Tuning a nanobody against a Prevotella helicase-associated domain protein

The starting design was a 115-residue nanobody, modelled against a helical surface of a helicase-associated domain-containing protein from Prevotella.

Target sequence: MAEKKSRAEAWQDKYDALCAYVKVHRQFPDKKKEESRGLLNWWKYNKKRIKQGKMDQRRIEMLQKLSDMRDEAYIKF

Starting nanobody: QVQLQESGGGLVQAGGSLRLSCAVSGIAVSLFNMYWYRQAPGKQRELVAIILRSGKTVYADSAKGRFTISRDNTKNTVYLQMDNLKPEDTAVYYCNAERGSLNYWGQGTQVTVSS

Structure prediction before any mutation:
Amino acid sequence: MAEKKSRAEAWQDKYDALCAYVKVHRQFPDKKKEESRGLLNWWKYNKKRIKQGKMDQRRIEMLQKLSDMRDEAYIKF
Amino acid sequence: QVQLQESGGGLVQAGGSLRLSCAVSGIAVSLFNMYWYRQAPGKQRELVAIILRSGKTVYADSAKGRFTISRDNTKNTVYLQMDNLKPEDTAVYYCNAERGSLNYWGQGTQVTVSS
């Protein structure tokens, strides 16, 4: 596809990538890898938007479900 | 109607290979996140491999380096190539398609690896 990816599609792709990793590993990816840093920055950006009241409830619930898939010992943020 | 049909299971000697197929109708596999799970007798179902809508793949540690998930959009089919099989890989393998609230499962195919 030559057309620009929508903001919603870009958000979903990041969500899916992080979610897939956590489903398999039960923790967020290692921040030392460049591709992992992008996903972690994306996560932090979304958390900031929730604190600012700038995120719809559906996405808040999706992010909560993603977070809940992690083992408790690995939840830092 | 959405249908996922696994095939390609069977009995194989340790060290051997099998290729599982998940033929899909009613949805386009290119638009879904596609998963292989397996369940051995007496154990919980476990995730083996993922191919995301984007094409990115993720593997469980038990599968990494031995199994390869792939997708053929023209045949609307997802594959799991399983190499260097071990008795511990014996399980029913399930194909799963997921997109948002949509979630579809196949009936499973038996893989048995003898020592």

Residues are numbered sequentially along each chain, not by an antibody scheme. Every structure and binding outcome here is a computed prediction, not a measurement.

The nanobody made most of its contacts through CDR2, the second of its three binding loops. Its Ile50 and Val58 rested on target Ala20 and Val24, while its Leu52 lay across target Asp16, Ala17 and Ala20. In the same loop, Lys56 leaned on target Ala17 and Arg53 formed a salt bridge with target Asp13. Tyr35 in CDR1 hydrogen-bonded to target Lys23, and framework Leu47 sat against target Lys23 and Val24. Each new design was made from the best so far, the current lead, and all substitutions were in the nanobody.

1. The predicted effect of Tyr35 to Arg on binding, judged against the starting design, was a large reduction. The tyrosine had hydrogen-bonded to target Lys23, and the variant could not be placed reliably on the target. Arginine would put a positive charge beside that lysine, though simply losing the tyrosine may have mattered as much.

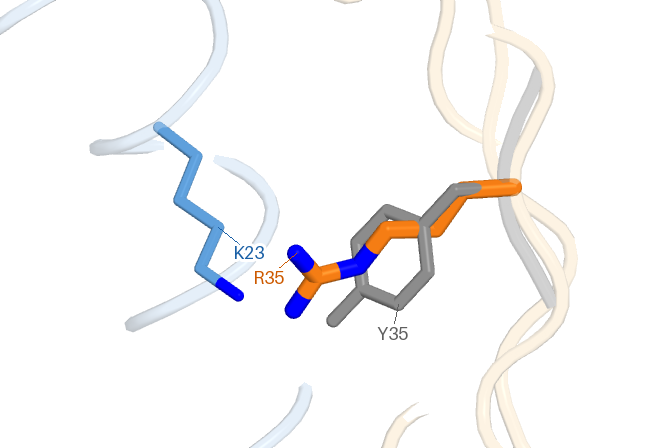
Tyr35 to Arg near target Lys23, overlaid on the earlier pose, with the old side chain gray, the new one orange and the target residue blue. These views use one predicted model apiece and draw its polar contacts as dashes; the description keeps to bonds found in a majority of the models.

2. When Asn33 to His and Ser54 to Thr were introduced, predicted binding improved. In CDR1, Asn33 had only grazed target Asp16, whereas histidine lay against it and formed a hydrogen bond. In CDR2, Ser54 had lacked a consistent partner, while threonine, with its extra methyl group, met target Asp13. Either or both could explain the gain, and this design became the current lead.

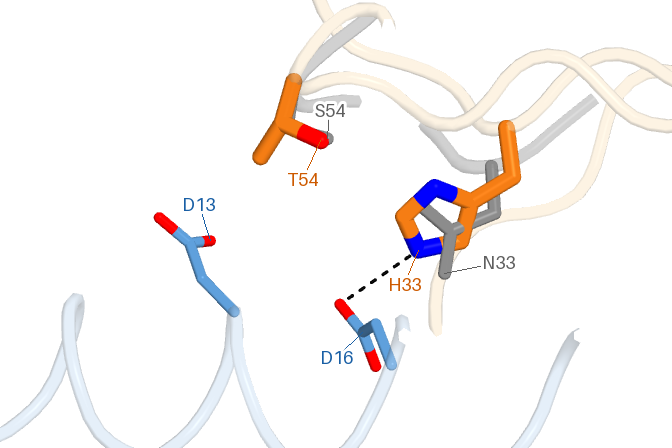
Asn33 to His and Ser54 to Thr, with target Asp13 and Asp16.

3. The Ile50 to Met variant was set against the current lead, and its predicted binding was far inferior. Isoleucine had covered target Ala20 and Val24, and with methionine no convincing complex emerged. Both are hydrophobic, which suggests that isoleucine's compact, branched shape mattered here.

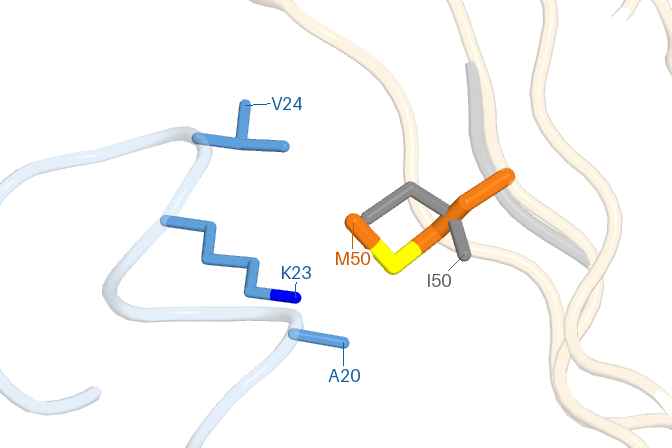
Ile50 to Met overlaid on the earlier pose, with target Ala20, Lys23 and Val24.

4. The combined effect of Tyr35 to Asn, Ile50 to Pro, Leu52 to Glu and Arg53 to Lys was a large reduction in predicted binding. The original residues had spanned the target from Asp13 to Val24, and the variant had no dependable binding position. Glutamate may have been repelled by target Asp16, and proline may have distorted the backbone, but their effects could not be separated from the others.

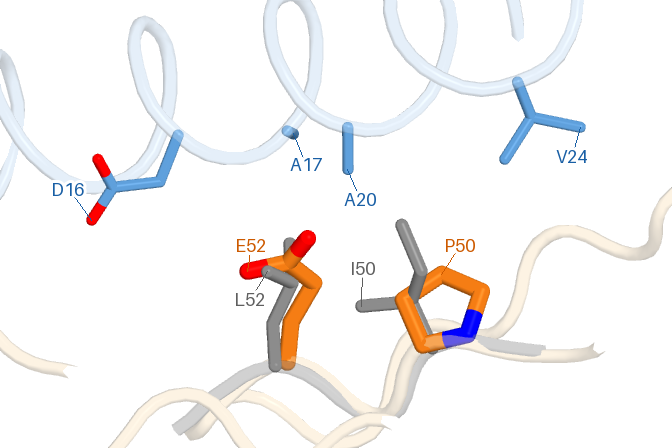
Leu52 to Glu and Ile50 to Pro overlaid on the earlier pose, with target Asp16, Ala17, Ala20 and Val24.

5. When Arg99 to Gln was introduced, predicted binding held steady. Neither side chain at this CDR3 position kept contact with the target, which probably explains why the charge was dispensable. The current lead kept its arginine.

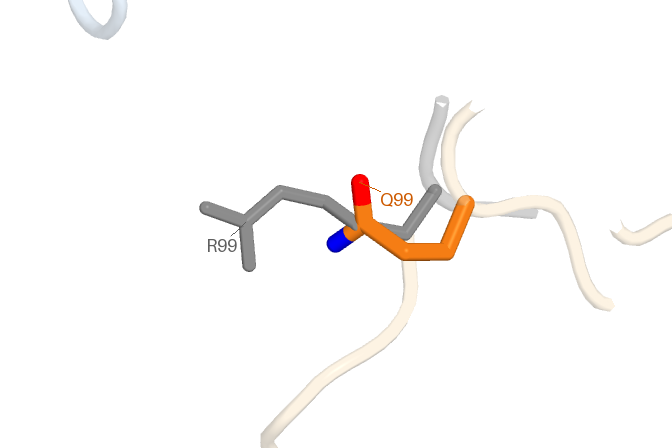
Arg99 to Gln, with no target residue near enough to draw.

6. Set against the current lead, the Lys56 to Phe variant was superior in predicted binding. Both residues rested on target Ala17, so the partner stayed the same while the chemistry changed. A flat, nonpolar ring plausibly covers an alanine methyl group better than a flexible, charged chain does. Phe56 was carried forward alongside His33 and Thr54.

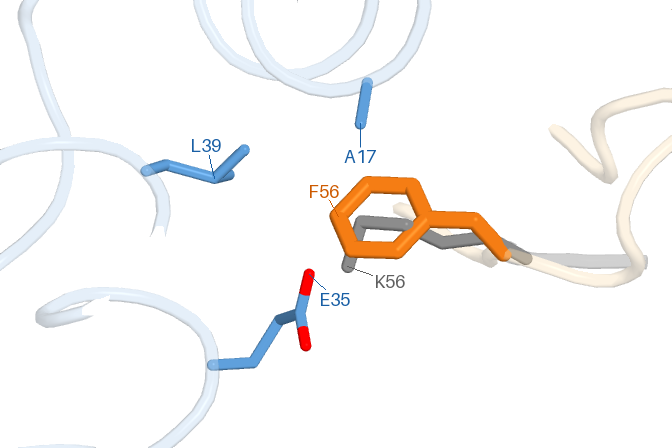
Lys56 to Phe, with target Ala17, Glu35 and Leu39.

7. The effect of Ile50 to Met, now made in the lead carrying Phe56, was again a large reduction in predicted binding. Isoleucine's fit against target Ala20 and Val24 gave way to an uncertain placement of the whole nanobody. The gain at position 56 had not made methionine tolerable.

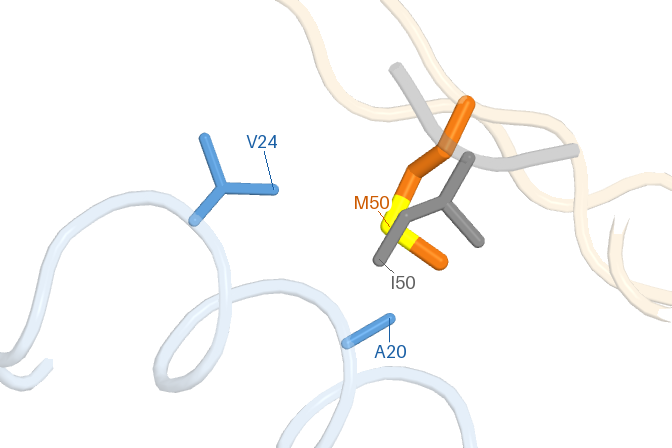
Ile50 to Met, with target Ala20 and Val24.

8. When Tyr35 to Phe, Phe56 to Ile, Val58 to Leu and Tyr59 to Gln were introduced, predicted binding declined sharply. Lacking tyrosine's hydroxyl, Phe35 lost the hydrogen bond to target Lys23 and hardly reached it. Ile56 no longer held target Ala17. Val58 had touched target Ala20, Tyr21 and Val24, but leucine kept only the first two. Tyr59's backbone hydrogen bond to target His25 gave way to a glancing contact with target Val24, and the unchanged Leu52 came off target Asp16. With losses so widespread, no one substitution could be blamed.

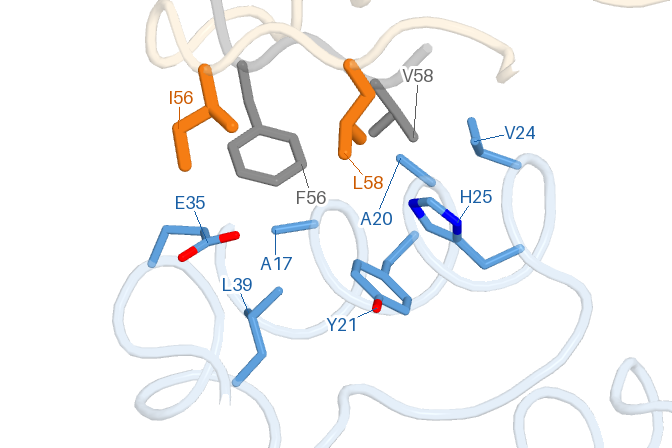
Val58 to Leu and Phe56 to Ile, with target residues including Ala17, Ala20, Tyr21 and Val24.

9. The Tyr59 to Met variant was about equal to the current lead in predicted binding. Methionine only brushed target Val24 and His25, and the backbone hydrogen bond to His25 was gone, so that bond apparently contributed little. The lead stayed as it was.

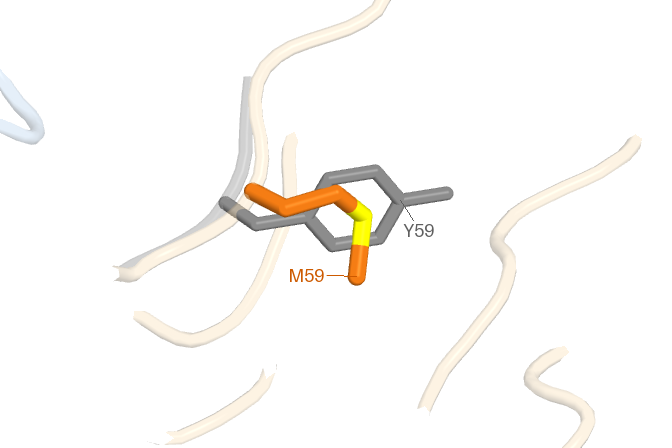
Tyr59 to Met, with no target residue near enough to draw.

10. The predicted effect of Tyr35 to Trp, Ile50 to Leu, Leu52 to Asp and Phe56 to Trp was a steep drop in binding. The replaced residues had engaged target Asp16, Ala17, Ala20, Lys23 and Val24, and no trustworthy arrangement was found without them. Crowding by the tryptophans, a reshaped position 50 and a negative charge near target Asp16 were all possible causes.

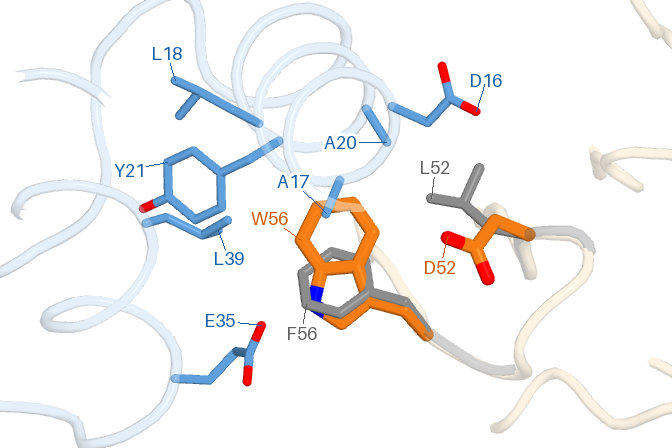
Phe56 to Trp and Leu52 to Asp overlaid on the earlier pose, with target residues including Asp16, Ala17, Ala20 and Leu39.

11. When Phe32 to Tyr was introduced, predicted binding was essentially unchanged. This CDR1 position had no lasting contact with the target, with or without the added hydroxyl, and the substitution was not kept.

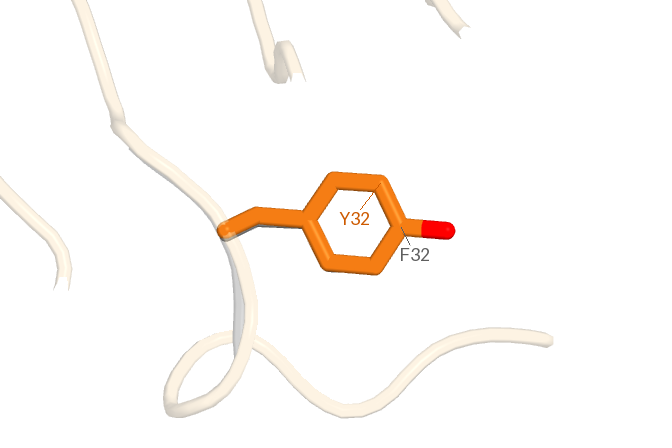
Phe32 to Tyr, with no target residue close enough to show.

12. The variant with Ile50 to Met, Leu52 to Met, Phe56 to Ser and Tyr59 to Asn was far inferior to the current lead in predicted binding. These changes altered much of the nonpolar surface over target Ala17, Ala20 and Val24, and left the binding position unresolved. Met50 had done similar damage alone, so the result said little about the other three.

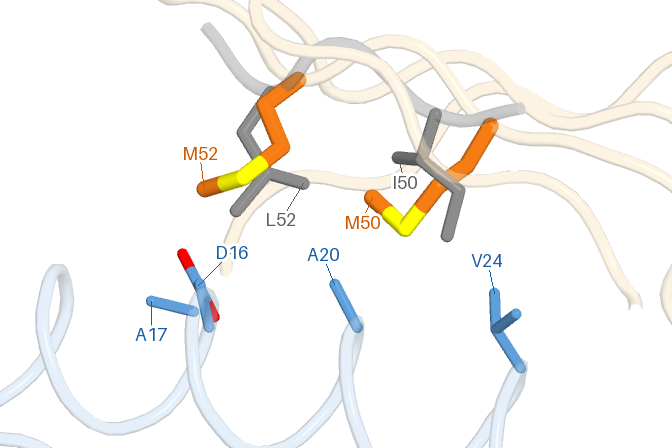
Leu52 to Met and Ile50 to Met, with target Asp16, Ala17, Ala20 and Val24.

13. The effect of Ile50 to Leu on predicted binding was a reduction. Leucine still met target Ala20 but lost target Val24. The hydrogen bonds from nanobody His33 to target Asp16 and from nanobody Tyr35 to target Lys23 also disappeared, and a new salt bridge between nanobody Lys64 and target Glu35 did not compensate. Leucine differs from isoleucine only in where it branches, so a small change of shape seems to have shifted how the nanobody sat.

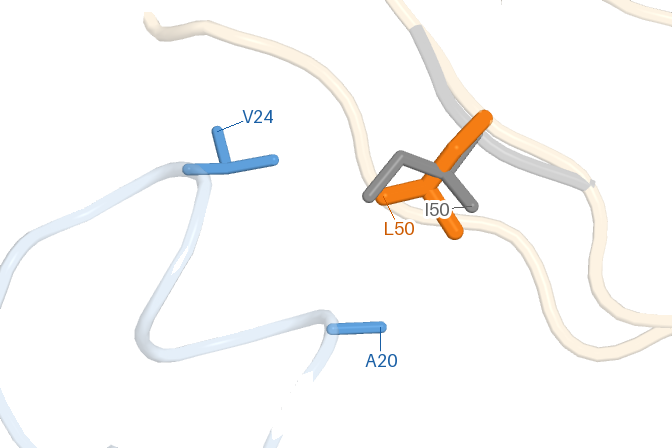
Ile50 to Leu, with target Ala20 and Val24.

14. When Ile50 to His, Thr54 to Val, Val58 to Tyr and Tyr59 to Gln were introduced, predicted binding fell steeply. The old residues had touched target Asp13, Ala20, Tyr21, Val24 and His25, while the new complex was too uncertain to interpret. Larger, more polar rings at positions 50 and 58 may have fitted poorly over target Ala20 and Val24.

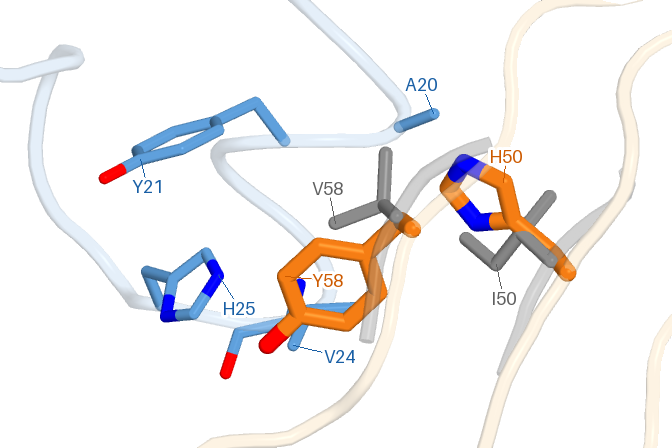
Val58 to Tyr and Ile50 to His overlaid on the earlier pose, with target Ala20, Tyr21, Val24 and His25.

15. Compared with the current lead, the variant with Tyr35 to Val, Leu52 to Phe, Thr54 to Ala and Val58 to Ala was predicted to bind far worse. It found no clear position on the target. Valine cannot reproduce tyrosine's hydrogen bond to target Lys23, the alanines offer less surface to target Asp13 and Val24, and phenylalanine may have crowded the helix around target Ala17.

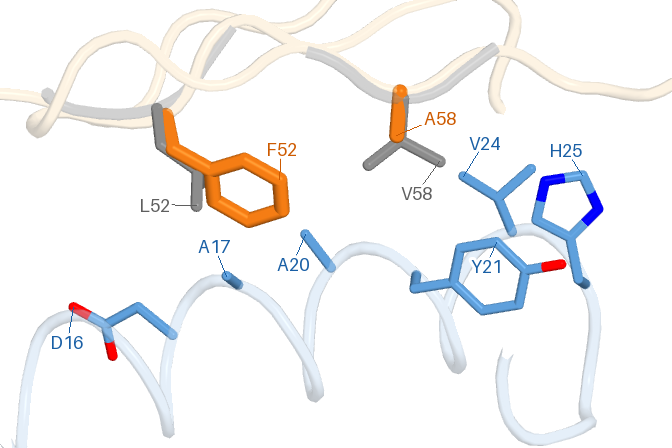
Leu52 to Phe and Val58 to Ala overlaid on the earlier pose, with target residues including Asp16, Ala17, Ala20 and Val24.

16. The effect of Tyr35 to Arg, Arg53 to Leu, Phe56 to Leu and Tyr59 to Asp was a large reduction in predicted binding. No reliable complex was obtained. Arg35 had already been costly on its own, and Leu53 removed the charge that had paired with target Asp13, possibly adding to the loss.

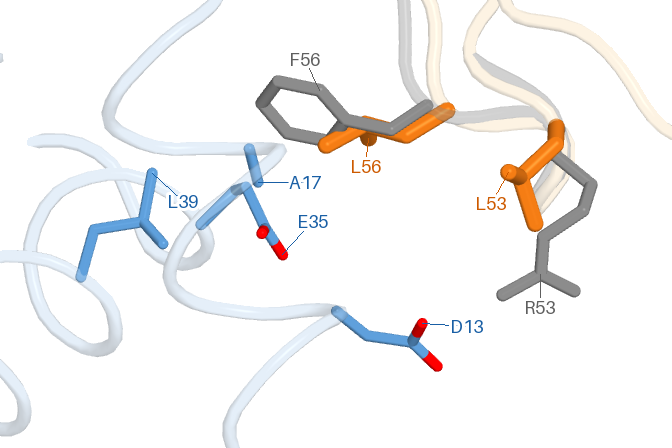
Phe56 to Leu and Arg53 to Leu overlaid on the earlier pose, with target Asp13, Ala17, Glu35 and Leu39.

17. When His33 to Leu, Tyr35 to Phe, Thr54 to Ile and Phe56 to Leu were introduced, predicted binding declined greatly. The variant's placement was uncertain. Leu33 and Phe35 lack the groups that had hydrogen-bonded to target Asp16 and Lys23, a plausible cause, although the side chains facing target Asp13 and Ala17 changed too.

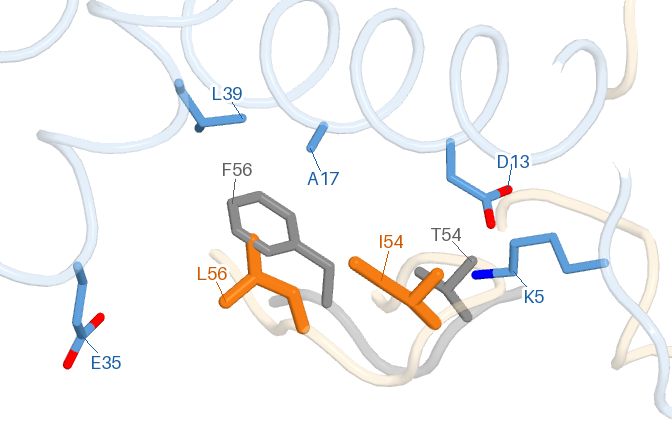
Phe56 to Leu and Thr54 to Ile, with target residues including Asp13, Ala17 and Leu39.

18. The variant with Ala28 to Pro, Val29 to Ser, Met34 to Leu and Tyr59 to Met was set against the current lead, and its predicted binding was superior. The three CDR1 positions had no regular target contact before or after. Met59, neutral when tried alone, again traded the backbone hydrogen bond to target His25 for a light touch on target Val24 and His25. The unchanged Tyr35 now also pressed against target Lys23. The contacts do not fully explain the gain, though a subtle reshaping of CDR1 might. All four substitutions were kept.

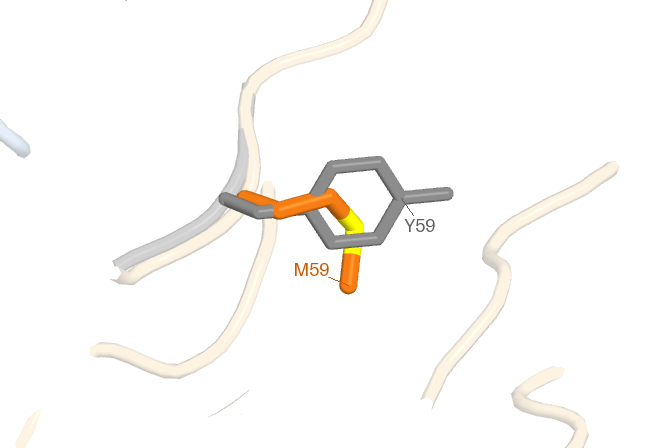
Tyr59 to Met, with no target residue close enough to show.

Design 18 was the best overall, combining Ala28 to Pro, Val29 to Ser, Asn33 to His, Met34 to Leu, Ser54 to Thr, Lys56 to Phe and Tyr59 to Met. It was predicted to bind far better than the start, with moderate confidence in its modelled interface.

Final nanobody: QVQLQESGGGLVQAGGSLRLSCAVSGIPSSLFHLYWYRQAPGKQRELVAIILRTGFTVMADSAKGRFTISRDNTKNTVYLQMDNLKPEDTAVYYCNAERGSLNYWGQGTQVTVSS

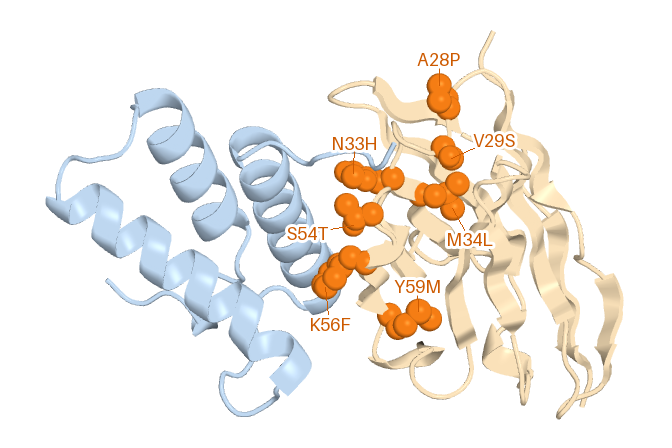
The whole final complex, with the target pale blue, the nanobody pale orange and side chains that differ from the start as orange spheres.

The predictions favor a closely fitted nonpolar center over target Ala17, Ala20, Tyr21 and Val24, supplied here by nanobody Leu47, Ile50, Leu52 and Val58. The evidence is clearest for isoleucine at position 50, where even leucine and methionine fared worse. Position 56 favors phenylalanine over lysine, and in the final model its ring reached target Ala17 and Leu39.

Around that center, the predictions favor polar partners for the target's charges: nanobody His33 for target Asp16, Arg53 and Thr54 for target Asp13, and Tyr35 for target Lys23, which also formed a salt bridge with nanobody Glu98 in the final model. Positions 33, 52, 53, 54 and 58 changed only in combinations, so their individual needs are less certain. Positions 32, 59 and 99 each tolerated a single substitution, and the like-charge pairing of nanobody Lys64 with target Lys33 went untested. The changes to avoid, on these predictions, are reshaping Ile50, giving up Tyr35, and replacing several of the main contact residues at once.